# Changing a helical minibinder against a bacterial UPF0149 protein

A histidine, set in a helix rich in glutamates and hydrophobic side chains, was the most distinctive residue of the site considered here. It belonged to the target, a bacterial UPF0149 family protein, possibly represented by just one domain. The binder was a 63-residue miniprotein built around three helices.

Target sequence: MIEYKITKSLLAIMLNFESVQNALENLGATVDTSELHGTLCGLLIGNSTMAVWLEHTLEITPEQGDVLAGESLQVLNQLFEQSREQLSIDDMSMELLLPDDSEILSRRLYNLAIWCQGFLYGLAVNGKSNNEPQDEQSRECLSDLLEISKLDAKVAVSEEAEQQFFEIAEHVRMSVLLLNETLNPVMPVPPIQ

Starting binder: MSERKRLLMLMYNFPRRWRKVNPDEREELGEKVLELVREEVEDPKLIEAMERFIFYFLKRRKR

A model of the two together, with the target as the first chain:
């Protein structure tokens, strides 16, 4: 447990909200950082490529041929590969890319809402023909994500509100993982009898 | 239903169940769920994920 937390913290420092936000700014992108990551996760349920993700989330300007642009695109590539791994790996380690917990609650709530907006957009455009799952659990997940995507970020700060934010963010994480499990089943080949 | 999907459904529904019980009974609920997970789940990575999730709620049993 402690070693896992230390490893996750080190990885978060390398690919935290600020580093991705800086990369987007250096590329001249106007998409919100959390929206970018939400869209990635929705696209990944359809196994979309990085090229598709960048097409849907940012305009690559002709002025982006310098070293800074190359380094910024490398940050986005690292986010793509990390998110793809986290979504498919068995340990349920997928994380939402949100502002740090030291930021004010209204900013974190705003970014959670636009994360969900990005996710629903990415899911809708990921090339899968089935846009509405048939099982009740998946439909509930989508309904909840839609409601969270509409949340008003103007809430009073309190310890109770902070706890509710954590629970809502965990609910989003679980909803996304459940949707991936249903809409993107990857099964090993059974043993030959 | 896959073991992973069953656990995801448990985690998805757990906070609602947690809030329904009296605060004095929440530790017992969390411990029972962890015991069940440890007894019935084969994949140790899934056990660890469930432990992280449930331990968060156990720290908050007197909310």
């Amino acid at each position: 447990m402690i070693e896992y937390k230390i490893t996750k913290s080190l990885l978060a420092i390398m690919l935290n909200f600020e580093s991705v936000q800086n990369a987007l700014e250096n590329l001249g992108a106007t998409v919100d950082t959390s929206e970018l990551h939400g869209t990635l996760c929705g696209l990944l349920i359809g196994n979309s490529t990085m090229a598709v993700w960048l097409e849907h989330t940012l305009e690559i300007t002709p002025e982006q041929g310098d070293v800074l642009a190359g380094e910024s695109l490398q940050v986005l590539n690292q986010l793509f590969e990390q998110s793809r791994e986290q979504l498919s790996i068995d340990d349920m380690s997928m994380e939402l890319l949100l502002p740090d917990d030291s930021e004010i609650l209204s900013r974190r709530l705003y970014n959670l809402a636009i994360w969900c907006q990005g996710f629903l957009y990415g899911l809708a455009v990921n090339g899968k023909s089935n846009n509405e799952p048939q099982d009740e659990q998946s439909r509930e997940c989508l309904s909840d994500l839609l409601e969270i995507s509409k949340l008003d970020a103007k809430v009073a700060v309190s310890e109770e509100a902070e706890q509710q934010f954590f629970e809502i963010a965990e609910h989003v994480r679980m909803s996304v993982l459940l949707l991936n499990e249903t809409l993107n089943p990857v099964m090993p080949v059974p043993p030959i009898q | 239903m896959s073991e992973r999907k069953r656990l995801l459904m448990l985690m998805y529904n757990f906070p609602r169940r947690w809030r329904k019980v009296n605060p004095d009974e929440r530790e017992e609920l969390g411990e029972k769920v962890l015991e069940l997970v440890r007894e019935e789940v084969e994949d140790p990575k899934l056990i660890e994920a469930m432990e992280r999730f449930i331990f968060y709620f156990l720290k908050r049993r007197k909310r």

All structures and binding outcomes below were computed predictions, and none was measured. Each trial changed the binder and was compared with the template, meaning the best design up to that point. The starting design could not be placed on the target with confidence, so its residues had no dependable contacts.

## Trial 1: R19N + A49H

The binder's R19, in helix 1, became a neutral asparagine, and its A49, in helix 3, became a bulkier histidine. Neither original residue had a known partner. The predicted effect on binding was a decrease, and the starting design remained the template. The variant's placement was also uncertain, so contacts offered no explanation.

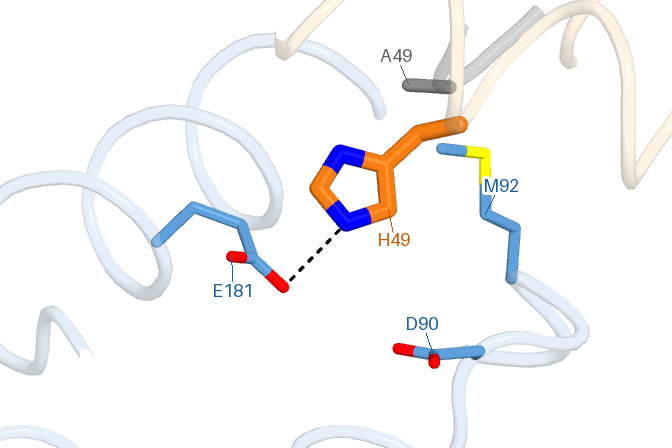
A49H with the old binder laid onto the new pose, showing the old side chain in gray, the new one in orange and target D90, M92 and E181 in blue. Here and below, any dashes link polar atoms that lie close in one sampled model; the discussion ignores those that don't recur across predictions.

## Trial 2: R19K + R52T

This trial kept a positive charge at binder position 19 and removed one from helix 3. Neither arginine had an established contact. The pair was expected to come out behind the template if tested, and it was dropped. Threonine favors helices less than arginine does, which may have mattered, but the variant had no reliable pose and the changes were not separated.

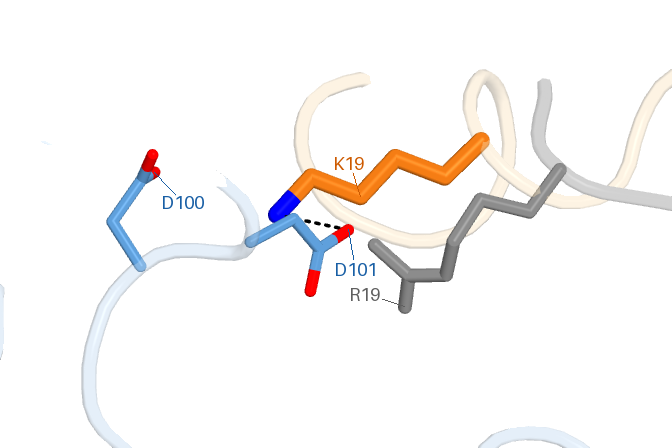
R19K with target D100 and D101, the old binder laid onto the new pose.

## Trial 3: A49E + E51Y

In helix 3, a glutamate replaced the binder's A49 and a tyrosine replaced its E51, neither of which had a defined partner. The variant was predicted to lower affinity and was set aside. It moved a negative charge and added an aromatic ring, but with the binding mode unresolved, neither could be blamed.

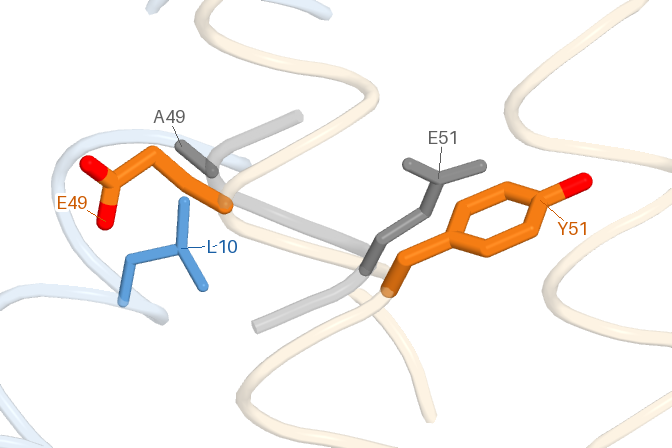
A49E + E51Y with target L10, the old binder laid onto the new pose.

## Trial 4: R52K

The binder's R52, without known contacts, was exchanged for another long, positive side chain. The computed change in binding was essentially none, and the template stayed. Lysine appeared to be an adequate substitute, although this compared designs that both lacked a convincing position on the target.

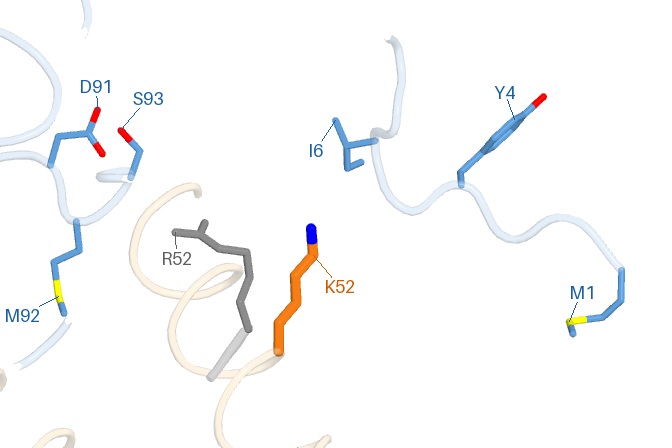
R52K with target M1, Y4, I6, D91, M92 and S93.

## Trial 5: L8F

The binder's L8, in helix 1 and with no assignable contacts, became a larger, aromatic phenylalanine. The prediction put this variant behind the template, so leucine stayed. A rigid ring may have fitted less well than a branched aliphatic chain, though no trustworthy pose was available to show it.

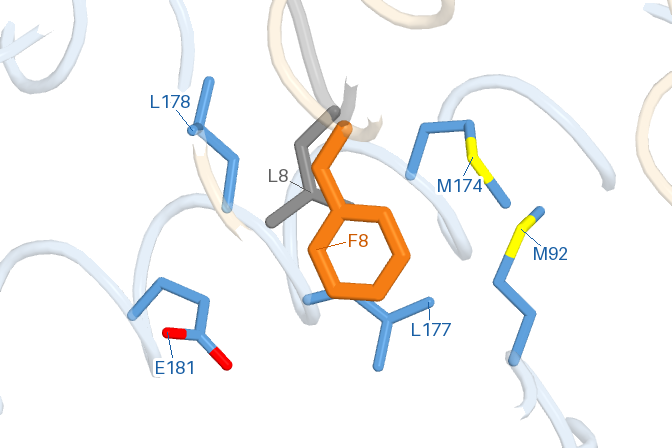
L8F with target M92, M174, L177, L178 and E181.

## Trial 6: F53V + R60E

This pair shrank a hydrophobic side chain and reversed a charge, both in helix 3. The partners of the binder's F53 and R60 were unknown at this stage. The variant was modelled as affinity-lowering and was discarded. Its placement remained doubtful. Lost hydrophobic surface and added negative charge against an acidic target were both plausible causes.

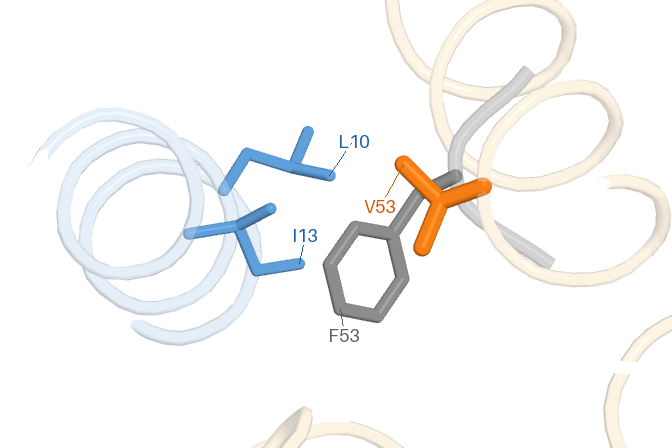
F53V, from the F53V + R60E variant, with target L10 and I13, the old binder laid onto the new pose.

## Trial 7: A49H

The histidine from trial 1 was now introduced alone, in place of the binder's A49, which had no defined contact. Predicted binding decreased, and alanine was kept. This change was therefore unfavorable even without R19N. Every variant that enlarged position 49 had fared worse, suggesting a preference for a small residue, but no dependable structure backed that up.

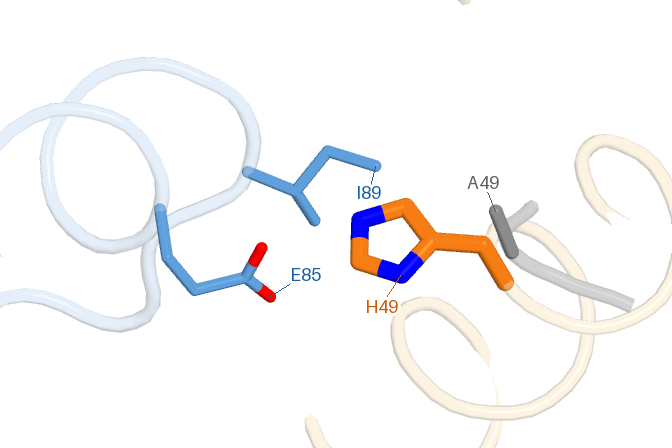
A49H with target E85 and I89, the old binder laid onto the new pose.

## Trial 8: N13P

Proline replaced the binder's N13, a helix 1 residue with no established partner. If tested, the variant would be expected to trail the template, and it was not retained. Its pose was again unresolved. Proline lacks the backbone NH that a helix uses for hydrogen bonding, so it may have distorted a helix that already held P15.

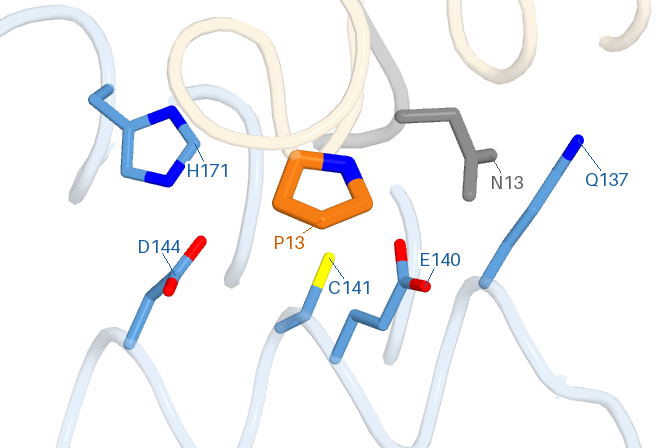
N13P with target Q137, E140, C141, D144 and H171, the old binder laid onto the new pose.

## Trial 9: L8A

The binder's L8, its contacts still undefined, was trimmed to alanine. The change was predicted to reduce affinity and was dropped. No reliable placement emerged, but both a larger and a smaller side chain had now done worse, hinting that leucine's size and shape suited the position.

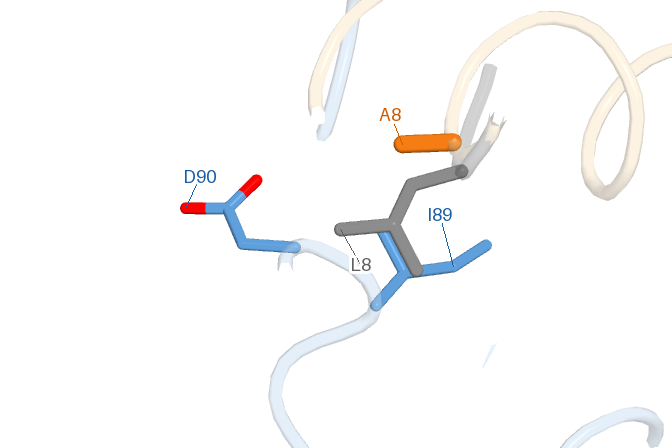
L8A with target I89 and D90, the old binder laid onto the new pose.

## Trial 10: W18L

The binder's W18, a bulky helix 1 residue with no known target contact, became leucine. The computed effect on binding was an increase, and W18L entered the template.

The binder could now be placed on the target, yet L18 made no consistent contact with it, so direct interactions did not explain the gain. Leucine may have helped the binder's helices settle together in a shape that suited the site.

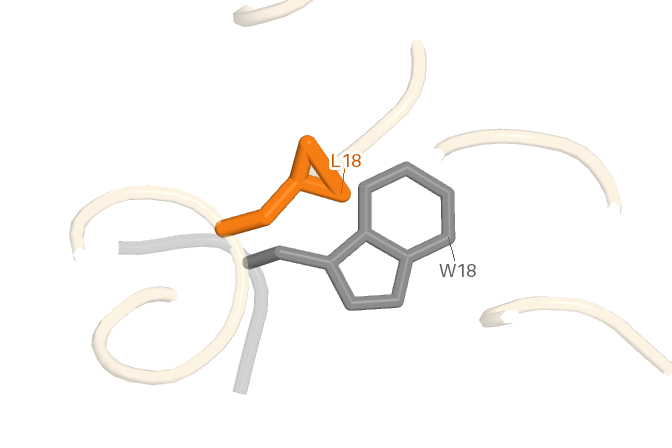
W18L, with no target residue close enough to be drawn.

## Trial 11: P15T

Threonine replaced the binder's P15, which sat in helix 1 without lasting contact with the target. The variant was predicted to come out far ahead of the template and was carried forward.

T15 lay against target E170 and H171, the histidine of the site, and formed a hydrogen bond to H171. The start of helix 1 also changed partners. Binder R4 met target S88, and binder L7 and L8 reached target M92. Meanwhile, binder S2 lost its hydrogen bond to target E181, and binder R4 and K5 lost salt bridges to target D90 and D135, respectively.

Threonine probably helped both by supplying a small polar group beside the histidine and by restoring the backbone NH that proline lacked. The trial could not separate these effects.

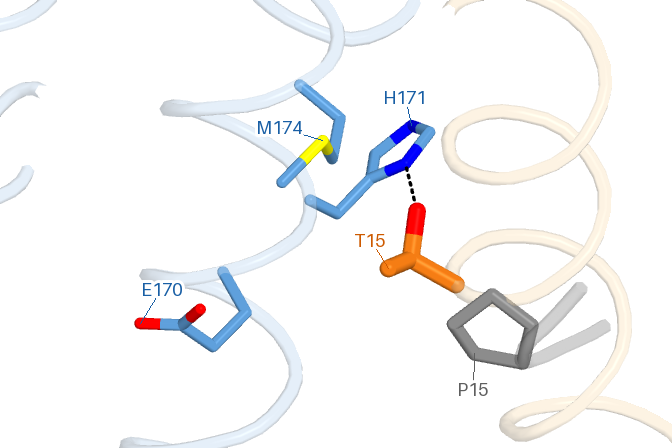
P15T with target E170, H171 and M174.

## Trial 12: R16N + R60I

Both changes removed a binder arginine. R16, in helix 1, rested against target E140 and H171 and formed salt bridges with E140 and D144. R60, in helix 3, touched target F166. The variant was modelled as strongly affinity-lowering and was rejected.

N16 still touched H171 but lost the salt bridges, while I60 contacted F166 and target Q163. Binder Y12 moved its hydrogen bond from target E140 to D144, and binder N13 gained one to target Q137. The likeliest cause was that a short, neutral asparagine could not replace arginine between acidic side chains, although R60I may have contributed.

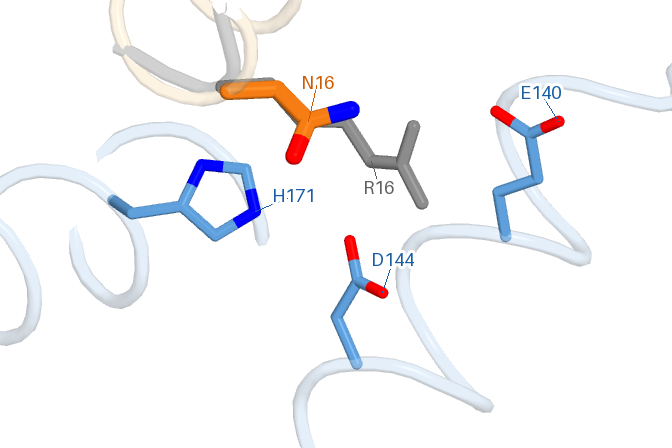
R16N, from the R16N + R60I variant, with target E140, D144 and H171.

## Trial 13: M11A + V41I

The binder's M11, in helix 1, leaned on target M174, while its V41 sat in a loop with no regular target contact. They became alanine and isoleucine, respectively. Predicted binding increased, and both changes joined the template.

A11 kept the contact with M174, and I41 still had no steady partner on the target. Binder R4 regained its salt bridge to target D90, binder L46 shifted from target D91 to D90, and binder A49 met D91. A smaller residue facing M174 may have let the binder seat better, or isoleucine may have improved its internal packing. Neither change was tried alone.

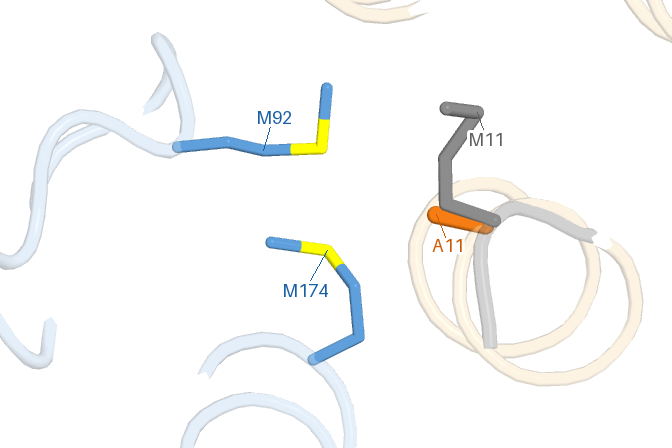
M11A, from the M11A + V41I variant, with target M92 and M174.

## Trial 14: Y56H

The binder's Y56, in helix 3, lay against target F166 and was changed to histidine. The variant was expected to finish about level with the template, which kept its tyrosine. H56 held the same contact, suggesting that either ring could cover F166 and that the tyrosine hydroxyl added little.

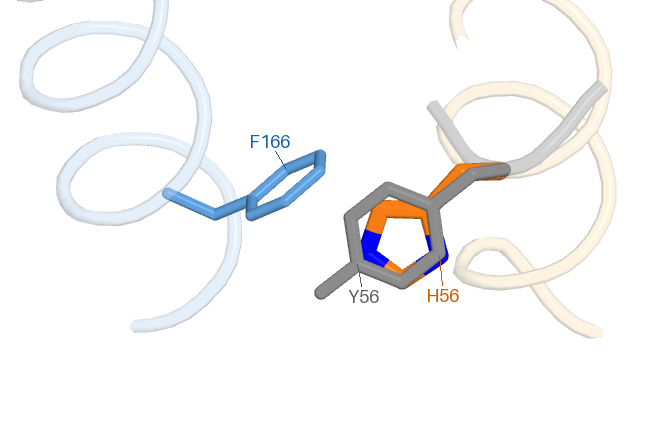
Y56H with target F166.

## Trial 15: L8K

In the current template, the binder's L8 nestled among target M92, L177, L178 and E181. It was replaced with lysine. The change was predicted to lower affinity sharply, and leucine stayed.

K8 formed a salt bridge with E181 and still touched L177 and L178, but it lost M92. Binder R4 lost its hydrogen bonds to the backbone of target L87 and I89, along with its contact with S88. New contacts from R4 to target D90 and from binder N13 to target Q137 evidently did not compensate.

A charge in this largely hydrophobic patch probably cost more than the salt bridge returned. Together with L8F and L8A, this suggested a need for a nonpolar side chain of about leucine's size.

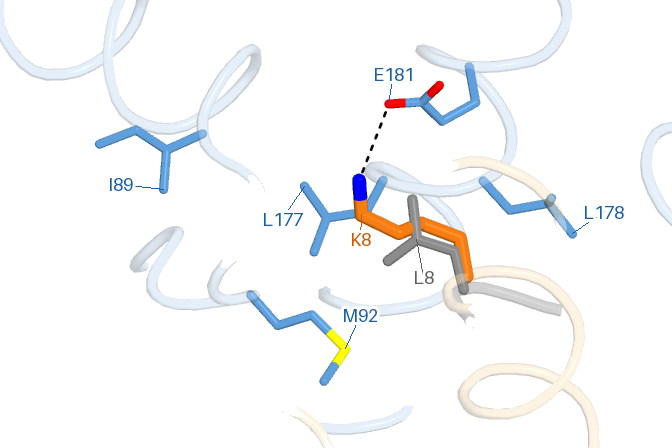
L8K with target I89, M92, L177, L178 and E181.

## Trial 16: Y12F + L46Q

The binder's Y12, in helix 1, touched target Q137, E140, C141, H171, S175 and L178 and formed a hydrogen bond to E140. Its L46, in helix 3, touched target D90. One change removed a hydroxyl, and the other made a hydrophobic residue polar. Computed binding was about unchanged, and the template was kept.

F12 lost the hydrogen bond and the Q137 contact but retained the rest, while Q46 had no persistent partner. Binder S2, K5 and N13 gained polar links to target E181, D135 and Q137, respectively. Binder L7 lost target M92, and binder T15 lost target E170. The ring at position 12 seemed more important than its hydroxyl, though gains and losses may have offset each other.

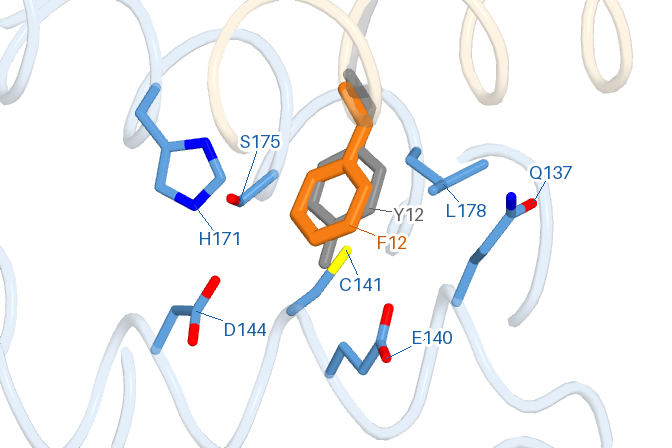
Y12F, from the Y12F + L46Q variant, with target Q137, E140, C141, D144, H171, S175 and L178.

## The resulting design

The best design came from trial 13 and carried M11A + P15T + W18L + V41I. It was predicted to bind far better than the starting design, with a confidently modelled interface.

Final binder: MSERKRLLMLAYNFTRRLRKVNPDEREELGEKVLELVREEIEDPKLIEAMERFIFYFLKRRKR

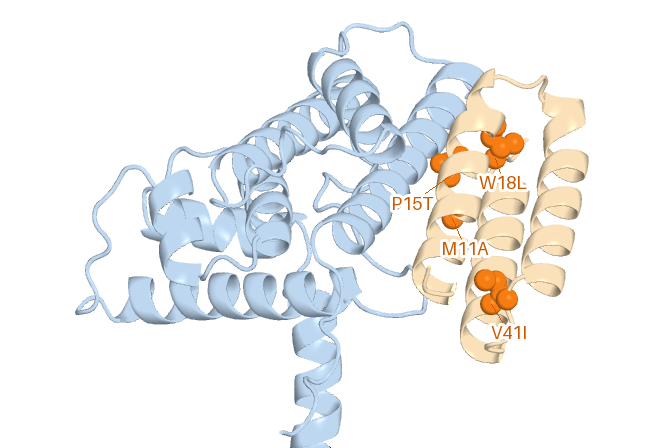
The whole final complex, with the target in pale blue, the binder in pale orange and the side chains that differ from the start as orange spheres.

## What this target wanted from a binder

The predictions favored an unbroken helix 1 carrying much of the interface. On the binder, that meant leucine at 8 against target M92, L177 and L178, an aromatic ring at 12 near target C141 and H171, and threonine at 15 to hydrogen-bond with H171. Alanine at 11 was enough to reach target M174. Leucine was preferred to tryptophan at 18, apparently for indirect reasons.

Positive side chains met the surrounding acids in the final model: binder R4 with target D90 and E181, R16 with E140 and D144, R26 with E167, and R60 with D101. Helix 3 added nonpolar cover, with binder M50 and F53 on target M92, and binder Y56 and F57 on target F166. Histidine served about as well at 56. Most of these residues were never changed alone, so their roles rested mainly on modelled contacts.

The predictions argued against proline at binder positions 13 and 15, against lysine, phenylalanine or alanine at 8, and against histidine at 49. They also disfavored removing the arginines at 16 and 60 together. Overall, they favored positive charge where it could reach the target's acids without displacing a well-fitted hydrophobic side chain.